# Mutating a minibinder against an MnmA-like domain protein

A phenylalanine in a surface loop is the landmark of this site on the tRNA-specific 2-thiouridylase MnmA-like central domain-containing protein of Chryseobacterium sp. 6424. The binder is a helical miniprotein of 94 residues. All structures and binding effects described here are computational predictions, still to be tested by experiment.

Target sequence: MQMFSMTRKGQIVEIPATSTIYEAGATEGLLTADLLQQAAFPKSYSLFDGFLVGEHEGCEHFALGQRKGIGVGGKKAPLFVIGIDERENRLFVGQGADHPGLKACVFRFALNHAIPSDNFNTATYPLSAQVVSTIQSHLPLAMLHRIGEDLFIVFQNEVPVTILNGSLEVYTDQILHMTIHNSNKRYEN

Starting binder: MSEEEFVYEMIDYIRPVLVDPGRINGYRELAREKGLDSNLSLPEILFHVAQQLGMDLEEIAELLEELIEEMAEEGEYEVAEQLESLLEIVEENL

A model of the two together, with the target as the first chain:
């Protein structure tokens, strides 16, 4: 019996670039709670949204946007990590650097994962925001929304989902409003 | 992944597909790319994934029989209908 097989073997599932999961609803200009939830990253991919293409030795070995080490051959373009489900120990991948799972305008964060400034709870939303990432230099301007226990950062343009691998500082009126650390670990039990 | 965990994950997928039937088109496109039948119904997709994972079809059938009754009792008749269609496919392949 392998004491160090470590219970961490899991599936690798390829999600097609044409998946309707990336259809973020109409761009009508108004952002309702439903539209934000539908558009938001990280996406909740299902085992049934794609094909089983391999196995991995543990989700903890991977980060969003990662290409190297996936270990699945025979594809016309490289596979990239587009989602990590630590609860089910499942890795989601997309083929090609332009896969729609690699970039987004809308990001959702749990309120309790943010480290707020003094004025966080008294602010009126939505707010114009400047976001500083430890991963990506020069992010576009954004709007910050708060709906219930969720925060949404809505960038004017798509940004790489790899920003979820690091920390985000969110400024409103040039004053630090909140900090979000390495948010891709929010699903860890 | 146990068969029980698998069937509950199926139900969690059936519900959003009932709201947005086009969601299965991504799977169909991947099937087409692999030279498989690309006109798969939702129950056929569920069955194909069960086969990819090597699920015990006799156990799946027993679980489906229980879940069909449970979904119908909860008023989820469309979910039960999809599970009934899947059960037929499973039973044809025992």
């Amino acid at each position: 019996m392998q004491m160090f097989s470590m219970t961490r073997k899991g599936q690798i599932v390829e999600i097609p670039a044409t998946s309707t999961i990336y259809e973020a609803g109409a761009t009508e200009g108004l952002l309702t709670a439903d539209l934000l939830q539908q558009a938001a990253f990280p996406k909740s991919y299902s085992l049934f949204d794609g094909f089983l293409v391999g196995e991995h030795e543990g989700c903890e070995h991977f980060a969003l946007g990662q290409r190297k080490g996936i270990g699945v051959g025979g594809k016309k373009a490289p596979l990239f990590v587009i989602g990590i489900d630590e609860r089910e120990n499942r890795l989601f991948v997309g083929q090609g650097a332009d896969h729609p799972g690699l970039k987004a305008c809308v990001f959702r964060f749990a309120l309790n994962h943010a480290i707020p400034s003094d004025n966080f709870n008294t602010a009126t939303y939505p707010l114009s925001a400047q976001v500083v990432s430890t991963i990506q230099s020069h992010l576009p301007l954004a709007m910050l929304h708060r709906i219930g226990e969720d925060l949404f950062i809505v960038f004017q343009n798509e940004v790489p989902v790899t920003i979820l691998n690091g920390s985000l500082e969110v400024y409103t009126d040039q004053i630090l409003h909140m900090t979000i650390h390495n948010s891709n670990k929010r699903y860890e039990n | 992944m146990s068969e029980e965990e698998f069937v509950y994950e199926m139900i969690d997928y059936i519900r959003p597909v009932l709201v947005d039937p086009g969601r299965i088109n991504g799977y169909r496109e991947l099937a087409r790319e692999k030279g498989l039948d690309s006109n798969l119904s939702l129950p056929e997709i569920l069955f194909h994934v069960a086969q990819q994972l090597g699920m015990d079809l006799e156990e799946i059938a027993e679980l489906l029989e229980e879940l069909i009754e449970e979904m119908a009792e909860e008023g989820e008749y469309e979910v039960a209908e999809q599970l009934e269609s899947l059960l037929e496919i499973v039973e044809e392949n025992l």

Initially, binder helices 1 and 3 gather around that phenylalanine, target Phe48, and its neighbour Leu47. Helix 2 lies across target Pro16, Gly50 and Phe51.

## Phe6Leu/Leu36Gln

Binder Phe6, in helix 1, packs against target Leu47 and Phe48, while Leu36, in the loop after helix 2, rests on target Phe51. The double mutant ranks better than the starting design and is carried forward. Leu6 keeps only the Phe48 contact, and Gln36 just grazes Phe51. With less packing at both positions, the contacts do not explain the gain.

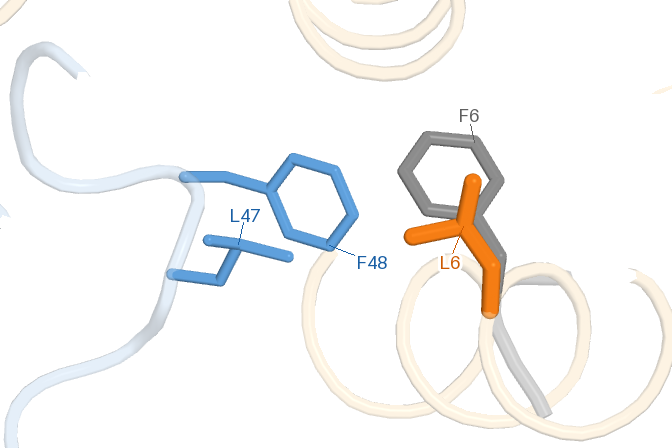
Phe6Leu beside target Leu47 and Phe48, with the old side chain in gray, the new one in orange and target residues in blue. Here and below, any dashes link polar atoms that lie close in one sampled model; only those that persist from model to model count as bonds in the text.

## Tyr13Phe

In helix 1, binder Tyr13 lies against target Ser46 and Phe48 and hydrogen-bonds to Asp49. Removing its hydroxyl leaves predicted binding unchanged, so tyrosine stays. Phe13 packs against all three residues, suggesting that the ring matters more than the hydrogen bond.

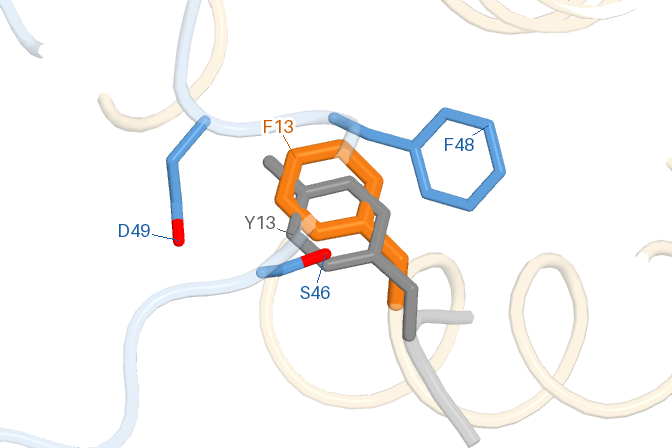
Tyr13Phe with target Ser46, Phe48 and Asp49.

## Leu30Val

Binder Leu30 extends from helix 2 to target Glu14, Pro16, Gly50 and Phe51. With valine here, predicted affinity is higher, and this variant becomes the best design so far.

Val30 gives up Gly50 but retains the other contacts. Binder Glu29 now packs on target Pro16, binder Glu33 approaches the like-charged target Glu14, and Tyr13 trades its hydrogen bond to Asp49 for packing. The shorter side chain may let helix 2 settle more comfortably against the proline.

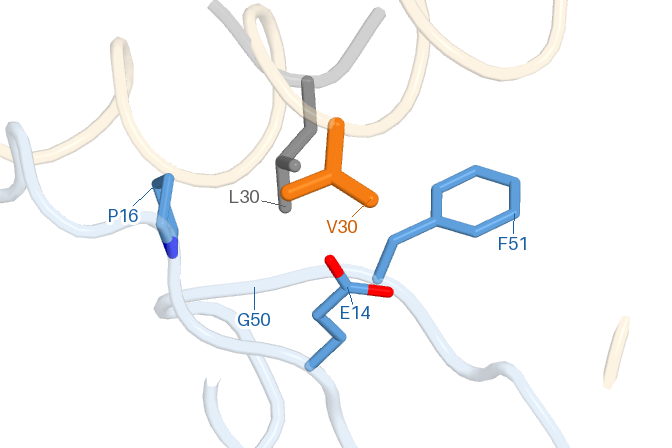
Leu30Val among target Glu14, Pro16, Gly50 and Phe51.

## Leu6Phe

This reversion replaces binder Leu6, which touches only target Phe48. It scores below the best design so far, and leucine is kept. Phe6 regains Leu47, but the added contact evidently brings no advantage. Leu6 may therefore have contributed to the first variant's gain.

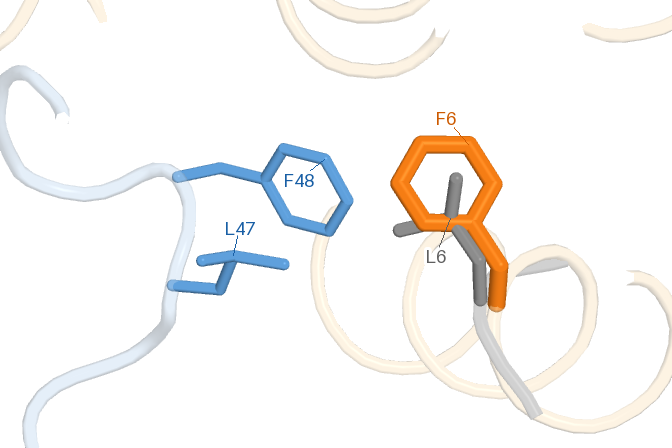
Leu6Phe next to target Leu47 and Phe48.

## Tyr13Phe/Gln36Lys/Gln82His

Binder Tyr13 now packs on target Ser46, Phe48 and Asp49 and hydrogen-bonds to the Phe48 backbone. Gln36 leans on target Phe51, and Gln82, in helix 5, has no persistent target contact. Predicted binding is improved, and all three mutations are carried forward.

Phe13 packs on Phe48 and Asp49, Lys36 stays against Phe51, and His82 makes no lasting contact. Lysine's hydrocarbon stem can cover a ring, and its charge may suit this rather acidic binder. Tyr13Phe alone was neutral earlier, but no single mutation can be credited here.

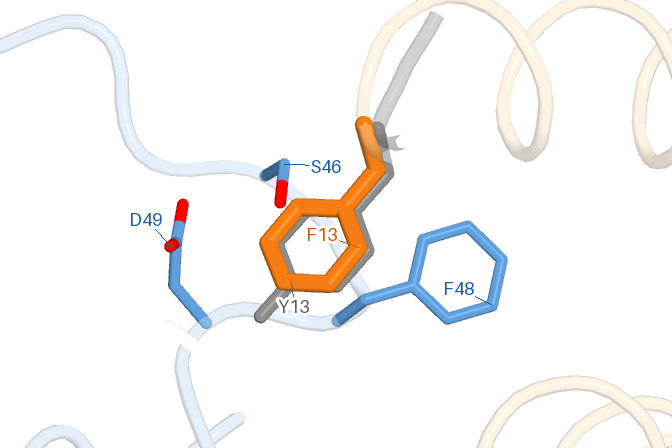
Tyr13Phe alongside target Ser46, Phe48 and Asp49.

## Leu6Phe/Ile24Val

Binder Leu6 rests on target Phe48, whereas Ile24, in helix 2, has no steady partner on the target. The variant ranks level with the best design so far and is not adopted. Phe6 again reaches Leu47 as well, and Val24 stays out of the interface. The earlier penalty for phenylalanine is not apparent in this combination.

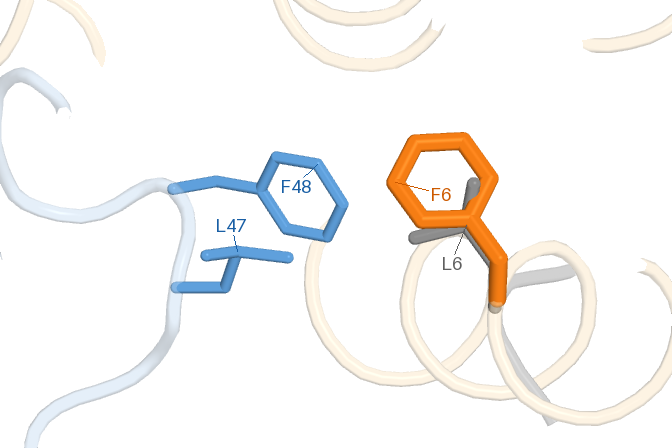
Leu6Phe near target Leu47 and Phe48.

## Leu6Phe/Met10Ile

Binder Leu6 and Met10 sit one turn apart in helix 1, both against target Phe48. Predicted affinity is about the same after the two mutations, and neither is kept. Ile10 preserves the Phe48 contact while Phe6 adds Leu47. The target ring seems to accept more than one shape of hydrophobic neighbour.

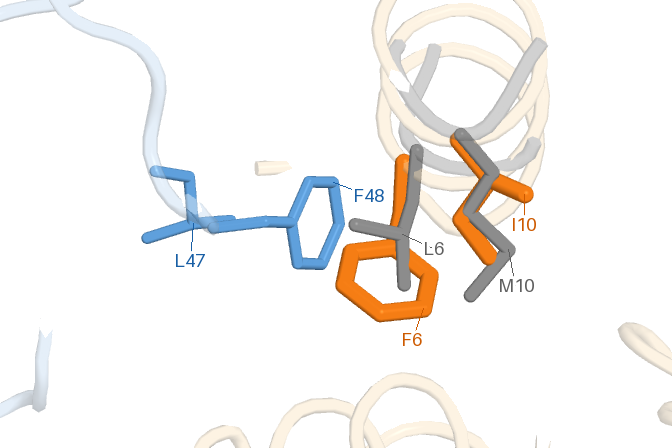
Leu6Phe/Met10Ile with target Leu47 and Phe48.

## Leu6Phe/Met10Ile/Ser85Glu

The same two replacements beside target Phe48 are joined by a mutation of binder Ser85, a helix 5 residue without a stable target contact. Again the ranking holds steady, and the design stays as it was. Phe6 and Ile10 pack as in the previous variant. Glu85 does not engage the target, which probably explains why its charge matters little.

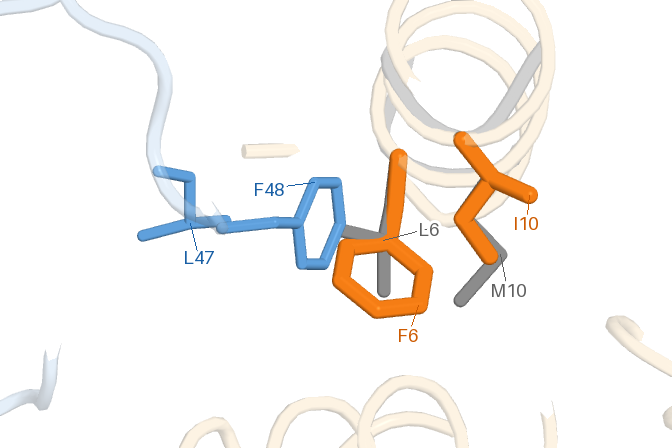
Leu6Phe/Met10Ile facing target Leu47 and Phe48.

## Phe13Gln/Lys34Val/Gln52Gly

Binder Phe13 covers target Phe48 and Asp49. Lys34, in helix 2, forms a salt bridge with target Glu14 and packs on Phe51 and Val53, close to the like-charged Lys75. Gln52, in helix 3, touches target Leu52.

This variant ranks far worse and is discarded. No reliable binding pose emerges, so its contacts are unknown. Losing an aromatic ring, losing a salt bridge and placing a flexible glycine in a helix could each contribute.

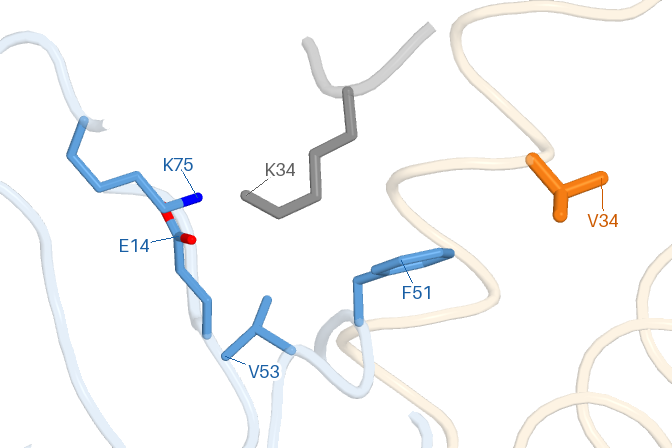
Lys34Val, overlaid on the earlier design's pose, with target Glu14, Phe51, Val53 and Lys75.

## Val30Ala/Ala31Val/His48Phe

In helix 2, binder Val30 contacts target Glu14, Pro16 and Phe51, and Ala31 also meets Phe51. Binder His48, in helix 3, only brushes that ring. Predicted binding is sharply reduced, and the mutations are dropped.

The model cannot place this variant with confidence. Alanine may leave a gap at position 30 while valine crowds Phe51 from position 31, although the effect of His48Phe cannot be separated from theirs.

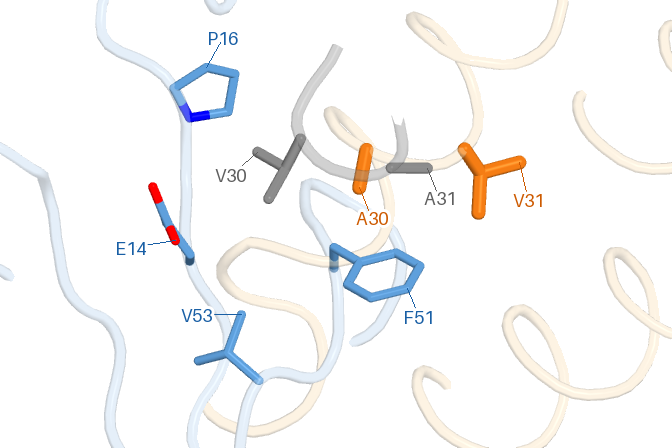
Val30Ala/Ala31Val, superimposed on the earlier design's pose, with target Glu14, Pro16, Phe51 and Val53.

## Phe13Tyr/Glu33Gln/Gln52Arg

Binder Phe13 packs on target Phe48 and Asp49, and Gln52 on target Leu52. Glu33, in helix 2, hydrogen-bonds to target Gln95 while lying near the acidic Glu14. The triple mutant scores far below the best design so far and is set aside.

Its pose is too uncertain to assign contacts. Because tyrosine was tolerated at position 13 earlier, suspicion falls on the other mutations. Gln33 might weaken the link to Gln95, or the long, charged Arg52 might fit poorly beside Leu52.

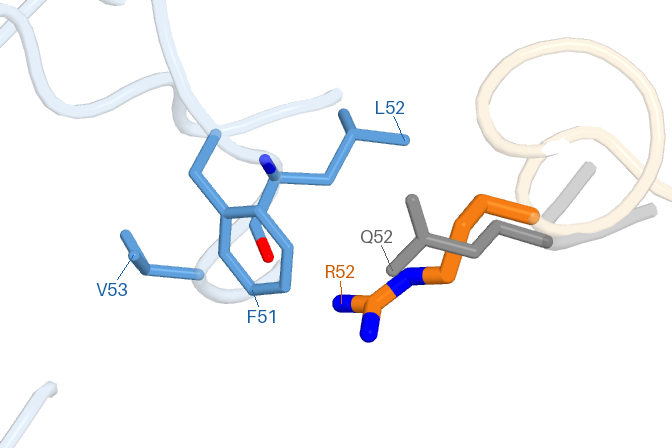
Gln52Arg, placed in the earlier design's pose, with target Phe51, Leu52 and Val53.

## Leu6Phe/Leu63Ala

Binder Leu6 touches target Phe48, and Leu63, in helix 4, makes no sustained contact with the target. Predicted binding is unchanged, so both leucines remain. Phe6 spans Leu47 and Phe48, binder Glu9 gains packing on Phe48, and Ala63 stays off the interface. Once more, extra contact with this loop does not appear to help.

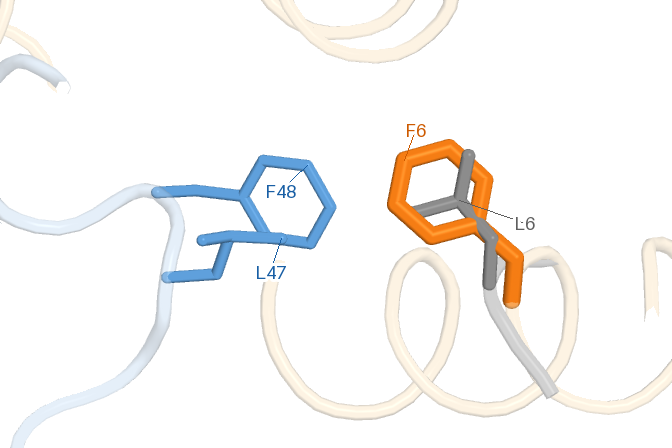
Leu6Phe against target Leu47 and Phe48.

## Gly26Lys

Binder Gly26, in helix 2, lightly touches target Pro16, Asp49 and Gly50. Lysine at this position gives a much lower predicted affinity, and glycine is retained.

Lys26 only skims Pro16 and Thr18, forming no salt bridge with Asp49. Elsewhere, binder Phe13 loses its packing on target Asp49, Tyr27 loses Gly50, and Asp20 loses a hydrogen bond to target Thr20. These losses suggest that the long side chain wedges helix 2 away from a surface that glycine lets it approach closely.

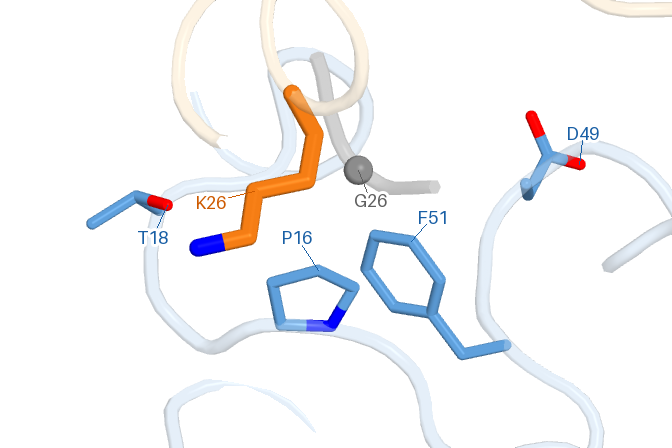
Gly26Lys with target Pro16, Thr18, Asp49 and Phe51.

## Gly22His/Glu29Asn/Lys34Tyr

Along helix 2, binder Gly22 grazes target Thr20, and Glu29 packs on Pro16 and hydrogen-bonds to Thr18. Lys34 pairs with target Glu14 and lies on Phe51 and Val53, near Lys75. The variant ranks about the same and is not carried forward.

His22 remains peripheral, and Asn29 reproduces the glutamate's contacts. Tyr34 keeps Phe51 and Val53, packs on Lys75, and hydrogen-bonds to both Glu14 and Lys75. These bonds and the relief of charge repulsion may offset the lost salt bridge.

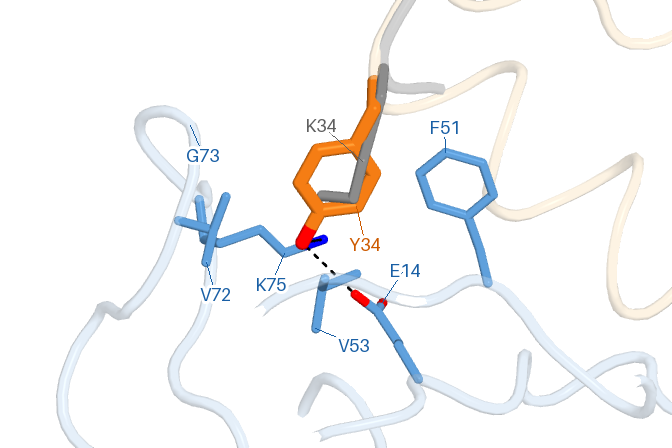
Lys34Tyr among target Glu14, Phe51, Val53, Val72, Gly73 and Lys75.

## Ile24Val

Binder Ile24, in helix 2 and without a lasting target contact, is here shortened on its own. Predicted affinity is essentially unaltered, and isoleucine stays. Val24 does not engage the target either. This implies that Leu6Phe was also roughly neutral when the two were combined.

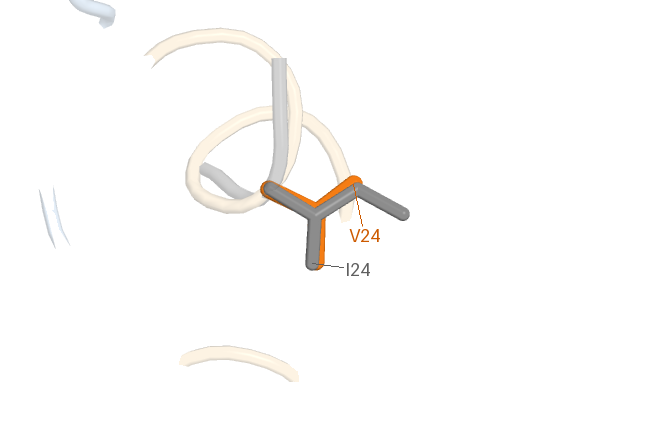
Ile24Val, with no target residue close enough to be drawn.

## The resulting design

The best design overall is the fifth variant, which differs from the start by Phe6Leu/Tyr13Phe/Leu30Val/Leu36Lys/Gln82His. It ranks far better than the starting design, and its interface is predicted with confidence.

Final binder: MSEEELVYEMIDFIRPVLVDPGRINGYREVAREKGKDSNLSLPEILFHVAQQLGMDLEEIAELLEELIEEMAEEGEYEVAEHLESLLEIVEENL

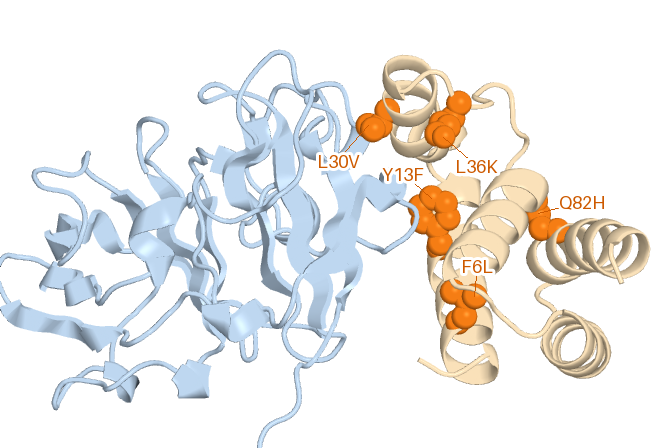
The final complex, with the target in pale blue, the binder in pale orange and side chains that differ from the start as orange spheres.

## What this target wants from a binder

The predictions favor a hydrophobic cradle for target Phe48, supplied by binder Leu6, Met10, Phe13, Leu46 and Val49. Leucine suffices at position 6, where phenylalanine ranks equal or worse, and either phenylalanine or tyrosine serves at 13.

Across target Pro16, Gly50 and Phe51, they favor a close-fitting helix 2, with glycine at 26 and valine rather than leucine at 30. Binder Tyr27, Ala31 and Lys36 complete the packing on Phe51. Position 34 appears to suit lysine or tyrosine, each combining a nonpolar surface with a polar tip for target Glu14.

Around these patches, the model retains salt bridges from binder Glu9 to target Arg90 and from binder Arg23 to target Asp49, although neither binder residue was varied. Hydrogen bonds link binder Asp20, Glu29 and Glu33 to target Thr20, Thr18 and Gln95, respectively.

The clearest thing to avoid is a long side chain such as lysine at position 26. The predictions also disfavor the combinations that remove the ring at 13 along with Lys34, swap the sizes of residues 30 and 31, or replace Gln52 with glycine or arginine, though the individual contributions remain unresolved.